Side-chain substitutions in an antibody Fv modelled against a bacterial DUF2442 domain-containing protein

The target was a bacterial DUF2442 domain-containing protein, with the sequence MKEYHTVSAISFTATTMSVQIDGVERVFDLAALSEKLAKASEQERREFEISPAGYGIHWPRIDEDLSVDGLLGVVHAPATQRKTA

The starting Fv, numbered sequentially along its heavy chain (HC) and light chain (LC), was VH: QVQLQESGPGLVEPSGTLSLTCAVSGGSSSVHLYYTWVRQTPGTGLEWIGEINMLGNTNYNPSLKSRVTISVDKSKNQFSLKLSSVIAADTAAYYCARLRFARGYLDYWGQGTLVTVSS VL: DIQMTQSPSSLSASVGDRVSITCRASQNIGNYLNWYQQKPGKAPKLLINAASKLQSGVPSRVSGSGSGTDFTLTISSLQSEDFATYYCQQGYSRTITFGQGTKVEIK

Modelled complex:
Amino acid sequence: MKEYHTVSAISFTATTMSVQIDGVERVFDLAALSEKLAKASEQERREFEISPAGYGIHWPRIDEDLSVDGLLGVVHAPATQRKTA
Amino acid sequence: QVQLQESGPGLVEPSGTLSLTCAVSGGSSSVHLYYTWVRQTPGTGLEWIGEINMLGNTNYNPSLKSRVTISVDKSKNQFSLKLSSVIAADTAAYYCARLRFARGYLDYWGQGTLVTVSS
Amino acid sequence: DIQMTQSPSSLSASVGDRVSITCRASQNIGNYLNWYQQKPGKAPKLLINAASKLQSGVPSRVSGSGSGTDFTLTISSLQSEDFATYYCQQGYSRTITFGQGTKVEIK
């Protein structure tokens, strides 16, 4: 099974999530990223599972999923703009 | 509660294009949610067709990839399936479902719709 | 593709029986194994994710176990509403695959 992504180094500040995807650090504003994560306690945020091929991250206590393709789309594309249809 | 409902023609001519729409109601929209098409026959059982997220990112079953297009209409909270060049073996019940992508399970399913490929 | 092989293909049982259904993956899938129940004319219903985690509303007589390549769904005391077809499904790879199903019929 070939991995899609390498995901590591997930950490939080009060307002951001930082994660390393394929060797590149990405930083996301929690309020824009996920209301559940933004409202979650520090302990709830730390309890996550990374999928085996790096497809996504699951937080069991708050029932939240983030997809790595979704994260890369948010970071690589302006929030309101796409280059093609 | 999240609800999914398939719609589209139940009869398709051989060599034509099967075209279905899944309307999603309830729940919140997110680029991290995926929606899938799955079909079922007595001969092939359950077969995953492909997936899409609200950004339009897709992934297809390699066995069907050359004939499959899945699209999303964000404004209507709908996604669609097109399967081209249909044959009798494409006769199946077609379901749409929501995929929890990180754990890889399908937590909400539509009722399913039978599509018959008739000569 | 990861092949999922269920055994048996069908079984007959009586109310009160203990039944077990096995699922074998063609490669190690950790605990990325899900179970569904399907009744005639209905969509599949998710029972278990992560090999053993019951979905809300699923009765405790239903349980799942296993990891790696070998998984088991067990119904400890079969009830009339449990006569259905059961499917395993791996969520490990990008290409989702299902077992061929196990039909549990009334004896």
């Amino acid at each position: 099974m070939k991995e899609y992504h390498t995901v590591s180094a997930i950490s939080f500040t009060a307002t951001t999530m930082s994660v390393q995807i394929d060797g590149v650090e990405r930083v996301f504003d929690l309020a824009a990223l996920s209301e559940k994560l933004a409202k979650a306690s520090e302990q709830e945020r730390r309890e996550f599972e990374i999928s085996p091929a790096g497809y996504g991250i699951h937080w069991p206590r708050i029932d939240e999923d983030l997809s790595v393709d979704g994260l890369l789309g948010v970071v690589h594309a302006p929030a309101t703009q796409r280059k093609t249809a | 509660q999240v609800q999914l409902q398939e719609s589209g023609p139940g009869l398709v001519e051989p060599s034509g294009t099967l075209s279905l729409t899944c309307a999603v109601s309830g729940g919140s929209s997110s680029v991290h949610l995926y929606y899938t098409w799955v079909r079922q026959t007595p001969g092939t059982g359950l077969e995953w067709i492909g997936e899409i997220n609200m950004l339009g990112n897709t992934n297809y079953n390699p066995s069907l990839k050359s004939r499959v297009t899945i699209s999303v209409d964000k404004s209507k909270n709908q996604f669609s399936l097109k399967l081209s060049s249909v044959i009798a073996a494409d006769t199946a019940a077609y379901y749409c479902a929501r995929l929890r992508f990180a754990r890889g399970y399908l937590d909400y399913w539509g009722q399913g719709t039978l599509v018959t490929v008739s000569s | 593709d990861i092949q999922m092989t269920q055994s048996p293909s069908s079984l007959s049982a009586s109310v009160g029986d203990r039944v077990s259904i096995t699922c074998r993956a063609s490669q190690n899938i950790g605990n990325y194994l899900n179970w569904y129940q399907q009744k005639p004319g209905k969509a599949p219903k998710l029972l278990i994710n992560a090999a053993s985690k019951l979905q809300s509303g699923v009765p405790s007589r239903v349980s799942g176990s296993g990891s790696g390549t070998d998984f088991t769904l067990t119904i400890s005391s079969l009830q009339s509403e449990d006569f259905a077809t059961y499917y395993c499904q791996q969520g490990y790879s990008r290409t989702i695959t299902f077992g061929q199903g196990t039909k549990v019929e009334i004896k």

No binding measurements entered this work; all structures and effects were predicted.

With the starting design as the baseline, HC H32Q lowered the predicted affinity. In CDR-H1, the histidine had packed against target L66, G70 and L71 and hydrogen-bonded to the backbone of target S67. Glutamine kept that bond and the L66 contact but lost the other packing. New contacts from HC N57 and F101 did not compensate, suggesting that this site benefited from a flat ring as well as a polar group.

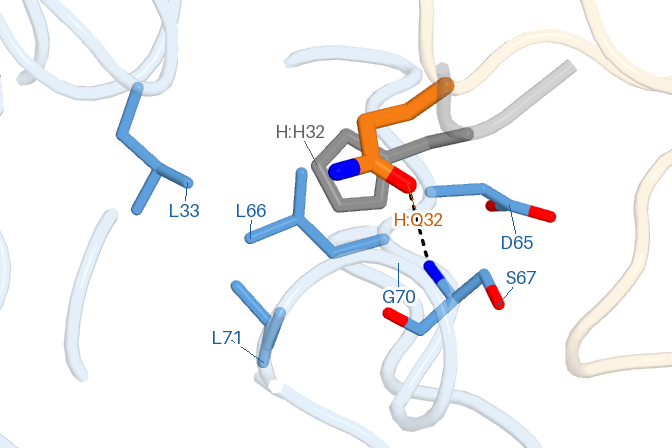
HC H32Q near target L66, S67, G70 and L71, with the old side chain in gray, the new one in orange and target residues in blue. The close-ups each come from a single predicted structure, whose polar contacts are dashed; a bond that most other predictions lack is treated as absent in the text.

As for HC Y105W, the binder was predicted to bind better. Neither ring made lasting contact with the target from this CDR-H3 position, although the pose shifted and HC Y34 left target S67. The contacts did not explain the gain; the larger indole may have acted through the shape of the loop. This variant became the current lead.

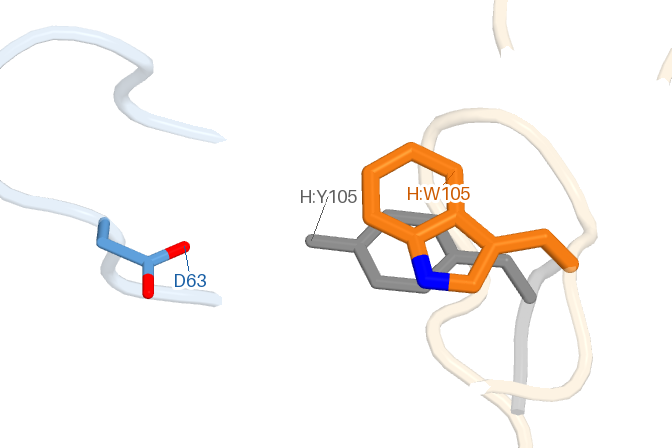
HC Y105W beside target D63.

Once the current lead acquired HC L55H, the modelled complex was less stable. The CDR-H2 leucine had only grazed target D69, G70 and G73, and histidine made no persistent contact. In the shifted pose, HC Y34 gained packing on target S67 and HC A102 on target D65, but HC Y34 lost its hydrogen bond to target D69, a possible source of the penalty.

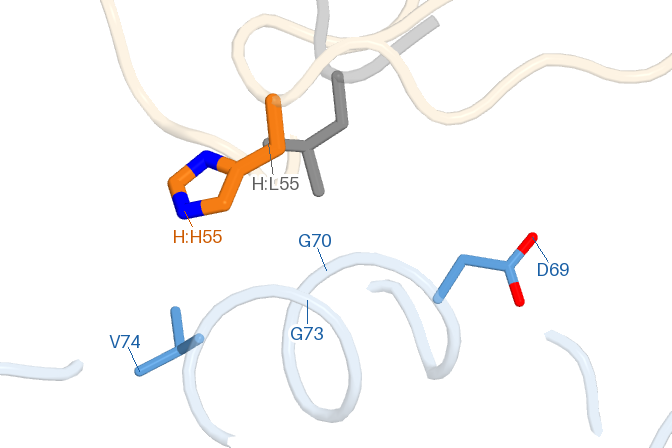
HC L55H near target D69, G70, G73 and V74.

The predicted consequence of combining HC Y34R and HC A102H was greatly weakened binding. The tyrosine had rested on target Y55 and D69 and hydrogen-bonded to the latter, while the alanine lay against target H58. The variant could not be placed on the target reliably, so its contacts were unknown and neither substitution could be singled out.

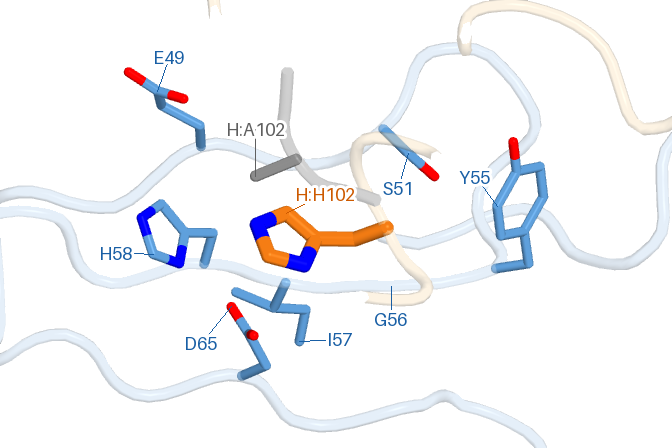
HC A102H with target Y55, G56, I57, H58 and D65.

In terms of binding, HC H32F with HC N57Y presumably made the binder inferior to the current lead. Phenylalanine kept the packing on target L66, G70 and L71 and added target L33, but could not reproduce the histidine's hydrogen bonding to target S67. HC Y57 touched target D69 as asparagine had. Together with HC H32Q, this suggested that HC position 32 needed both ring and polarity, although the second substitution may have contributed.

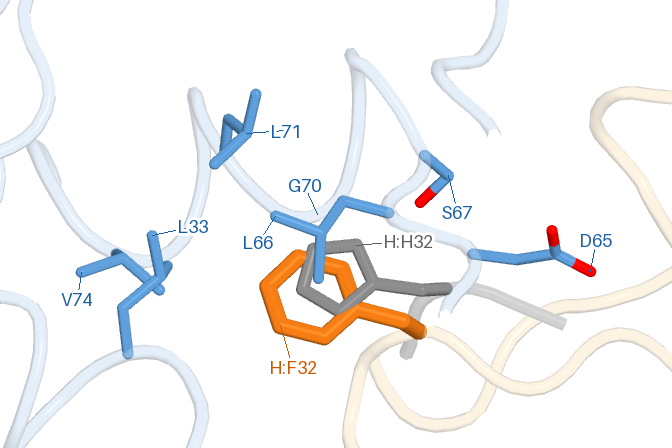
HC H32F among target L33, L66, S67, G70 and L71.

The pair HC R100K and HC R103K was a predicted regression from the current lead. In CDR-H3, R100 had formed salt bridges with target D63 and D65, whereas lysine merely packed on D65. HC K103 retained the salt bridge to target E49 and added contact with target H58. HC position 100 was therefore the likelier cause, since a broad guanidinium group can span neighbouring carboxylates more readily than a lysine amine.

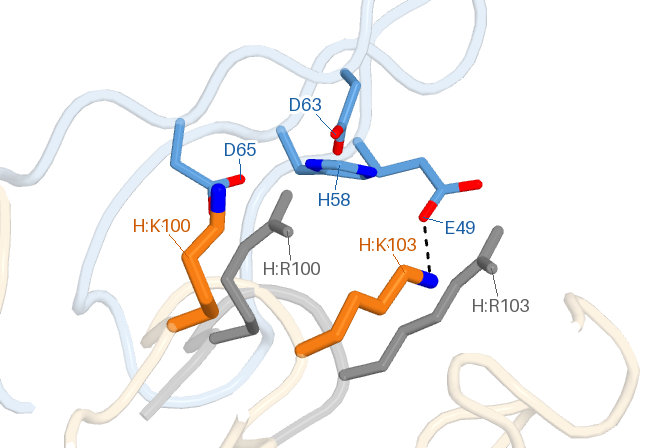
HC R100K and HC R103K with target E49, H58, D63 and D65.

Relative to the current lead, HC A102L sharply lowered the predicted affinity. Alanine had contacted target H58; leucine also reached target Y55, G56, I57 and D65, and the pose moved. The extra contacts probably reflected crowding against the target's strands. The earlier variant containing HC A102H was likewise consistent with room for only a small side chain.

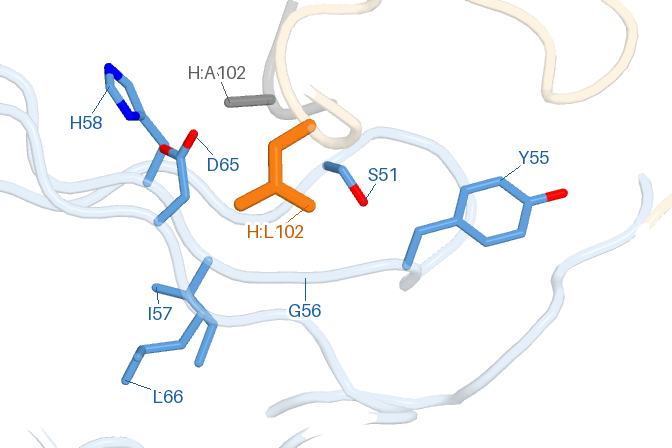
HC A102L against target Y55, G56, I57, H58 and D65.

With LC Y92L and LC S93P together, the binder was expected to bind worse. In CDR-L3, leucine exchanged the tyrosine's packing on target P52 for target M1 and Y55, and proline met target Y55 where serine had brushed target A53. The pose shifted, and although the HC F101 backbone gained a bond to target D65, HC V31, H32 and Y34 lost interactions with target G70, S67 and D69, respectively. A light-chain change thus appeared to unsettle CDR-H1.

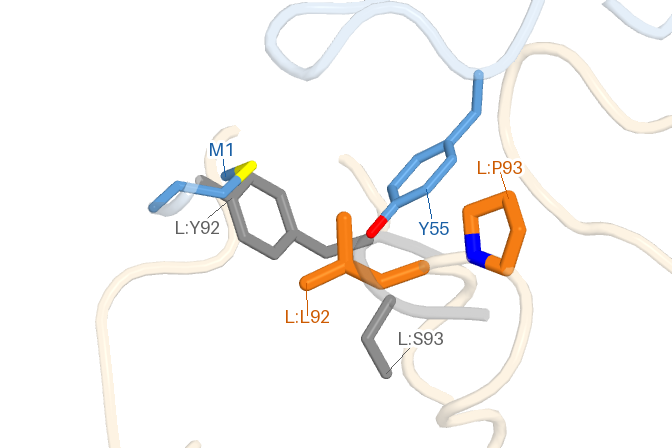
LC Y92L and LC S93P near target M1 and Y55, with the old binder superimposed on the new pose.

When the binder took on HC L55Y, the computed complex was less stable. Tyrosine packed on target G73 and V74, replacing the leucine's glancing contacts. HC Y34 and F101 also gained interactions, but HC V31 lost target G70. The larger ring may have won its own contacts at the expense of the neighbouring loop.

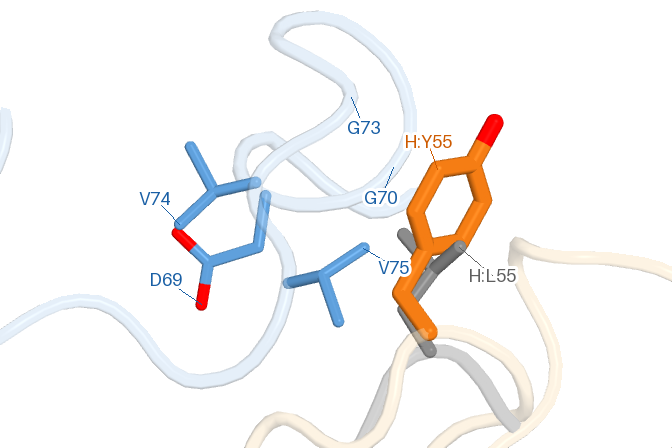
HC L55Y near target D69, G70, G73, V74 and V75.

Pairing HC V31Y with HC N57L resulted in weaker predicted binding. Valine had sat against target G70, whereas tyrosine found no stable partner. HC L57 still touched target D69. As the pose shifted, HC Y34 moved its hydrogen bond from target D69 to S67. A compact side chain may have fitted better against the glycine, though the two effects were not separated.

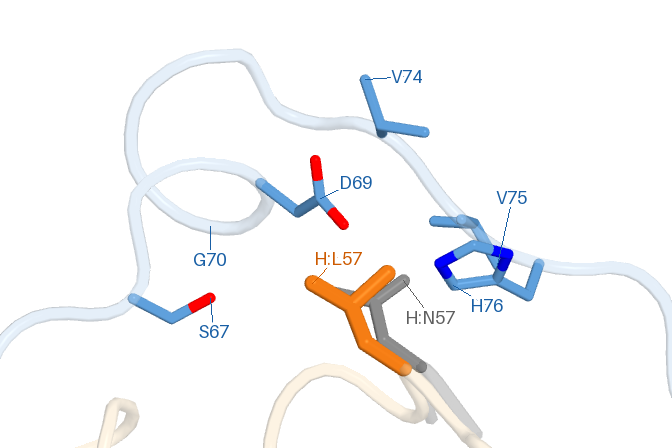
HC N57L near target S67, D69, G70 and V74, with the old binder superimposed on the new pose.

HC L55M presumably left the binder inferior to the current lead in affinity. Methionine only skimmed target G73 and V74. The pose shifted, HC Y34 gained packing on target S67, and the HC V31 contact with target G70 disappeared, along with hydrogen bonds from HC H32 to the target S67 backbone and from HC Y34 to target D69. Every replacement of HC L55 had cost CDR-H1 an interaction, suggesting that leucine helped seat that loop despite touching little itself.

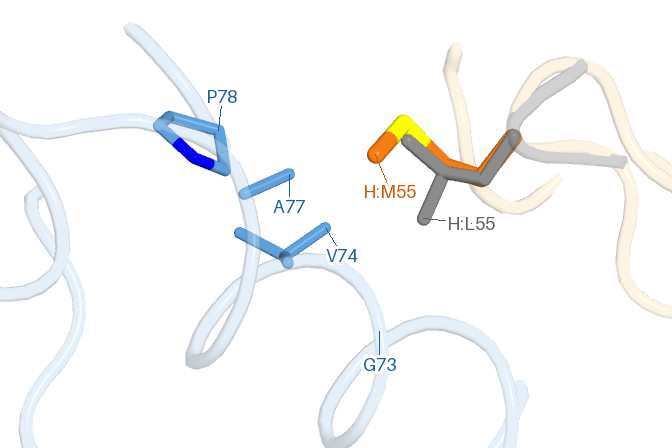
HC L55M near target G73, V74, A77 and P78, with the old binder superimposed on the new pose.

HC F101G was a predicted improvement on the current lead. The phenylalanine had packed on target Y55, G56, D65, L66 and S67. Glycine gave all this up, but its backbone hydrogen-bonded to target D65, and HC W105 came into contact with target H58. Removing bulk and freeing the backbone plausibly let CDR-H3 settle more comfortably. The substitution was carried forward.

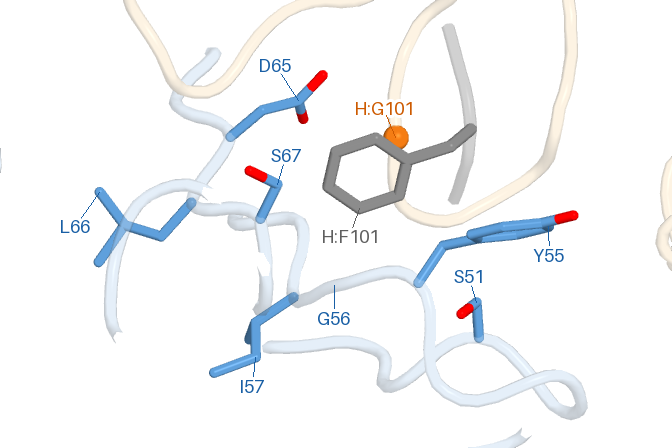
HC F101G with target Y55, G56, D65, L66 and S67.

Against this new baseline, HC G104R raised the predicted affinity. Glycine had made no regular contact, whereas arginine packed on target Y55, while HC R103 replaced HC W105 against target H58. No salt bridge was gained, so the benefit may have come from packing or loop conformation rather than charge pairing. This variant became the current lead.

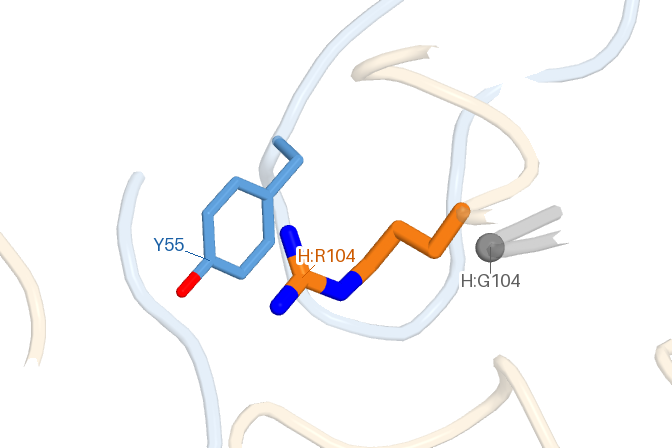
HC G104R beside target Y55.

As for LC Y32L, the binder was predicted to bind much worse. Both side chains contacted target P52 from CDR-L1. LC R94 lost its packing on target Y4 while gaining hydrogen bonds to target E3 and Y55. These changes hardly explained so large a loss, but an aromatic face often stacks on proline better than a branched aliphatic group does.

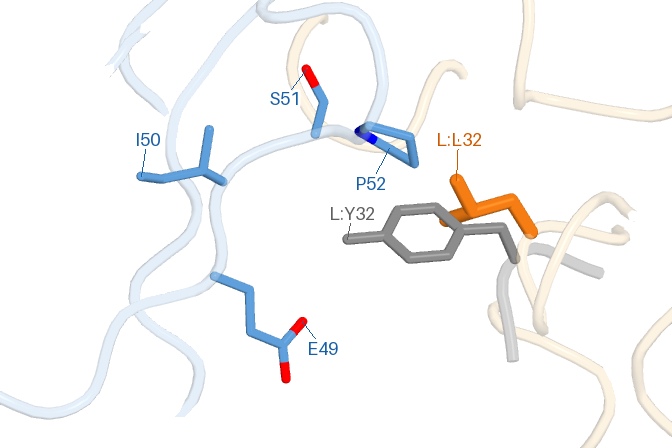
LC Y32L near target E49, I50, S51 and P52.

With HC M54L in place, the modelled complex was about as stable as before. Neither residue engaged the target from this CDR-H2 position, which was consistent with a neutral exchange of similar hydrophobic side chains. The current lead kept methionine.

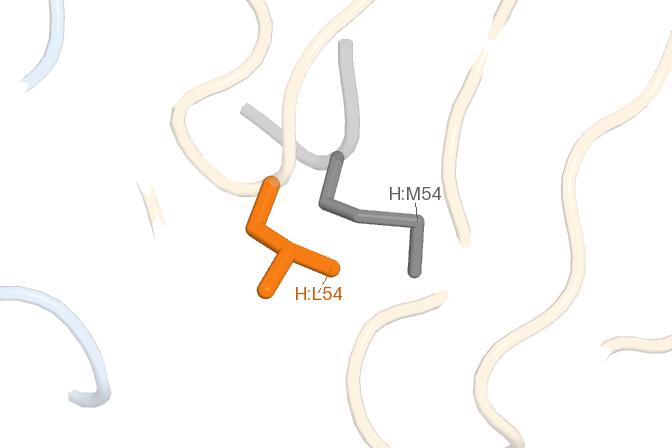
HC M54L, with no target residue near enough to be drawn.

The expected consequence of HC N57D with LC Y32G was severely weakened binding. Aspartate put a negative charge beside target D69, which asparagine had packed against, and glycine abandoned target P52. In the altered pose, HC Y34 lost target D69 and HC V31 lost target G70, although LC R94 formed a salt bridge with target D69. Charge repulsion and removal of the ring were both plausible causes, the latter echoing LC Y32L.

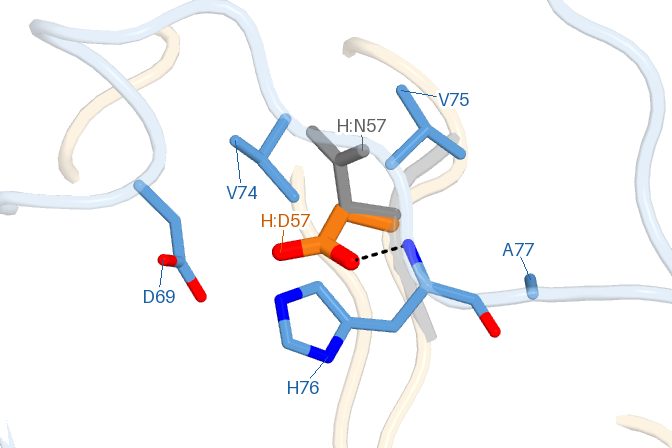
HC N57D near target D69, V74, V75 and H76, with the old binder superimposed on the new pose.

In predicted binding, HC N59D with HC R104H made the binder superior to the current lead. The CDR-H2 aspartate kept the asparagine's hydrogen bond to target Y55 but lost its contact with target Y4, and histidine relinquished the arginine's packing on target Y55. HC R103 left target E49 and H58 to pack on and hydrogen-bond to target Y55, and HC W105 returned to target H58. A carboxylate is a good acceptor for a tyrosine hydroxyl, but the gain could not be assigned to either substitution. Both were retained.

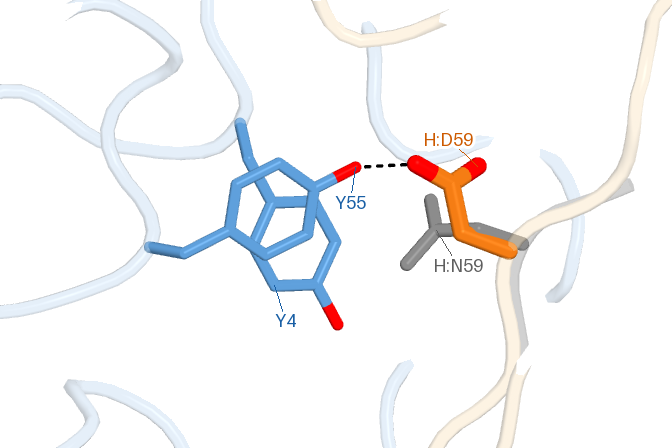
HC N59D with target Y4 and Y55.

This variant was the best overall, with a confidently modelled interface and far stronger predicted binding than the starting design. It differed from the start by HC N59D, F101G, G104H and Y105W, and its sequence was VH: QVQLQESGPGLVEPSGTLSLTCAVSGGSSSVHLYYTWVRQTPGTGLEWIGEINMLGNTDYNPSLKSRVTISVDKSKNQFSLKLSSVIAADTAAYYCARLRGARHWLDYWGQGTLVTVSS VL: DIQMTQSPSSLSASVGDRVSITCRASQNIGNYLNWYQQKPGKAPKLLINAASKLQSGVPSRVSGSGSGTDFTLTISSLQSEDFATYYCQQGYSRTITFGQGTKVEIK

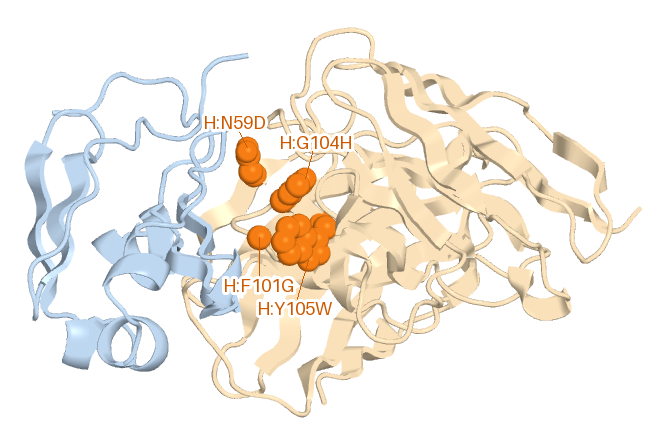
The whole final complex, with the target in pale blue, the binder in pale orange and side chains differing from the start as orange spheres.

Taken together, the predictions favored a binder that met target D63 and D65 with arginine at HC 100 and followed it with very small residues, glycine at HC 101 and alanine at HC 102, whose backbones bonded to target D65. Tryptophan was preferred at HC 105, ending against target H58. Target Y55 was best served in the final model by hydrogen bonds from HC D59 and R103.

Across target L66 to G73, the predictions favored keeping a compact valine at HC 31, a polar ring at HC 32, the hydrogen-bonding tyrosine at HC 34, leucine at HC 55 and a neutral amide at HC 57, though HC 31, 34 and 57 were changed only in pairs. On the light chain, they favored tyrosines at LC 32 and, less certainly, LC 92 against target P52. LC R94 along the target's N-terminus and LC K53 opposite target E49 added to the interface but were never varied. The changes to avoid were bulk at HC 101 or 102, loss of the aromatic ring at LC 32 and, probably, an acidic side chain beside target D69.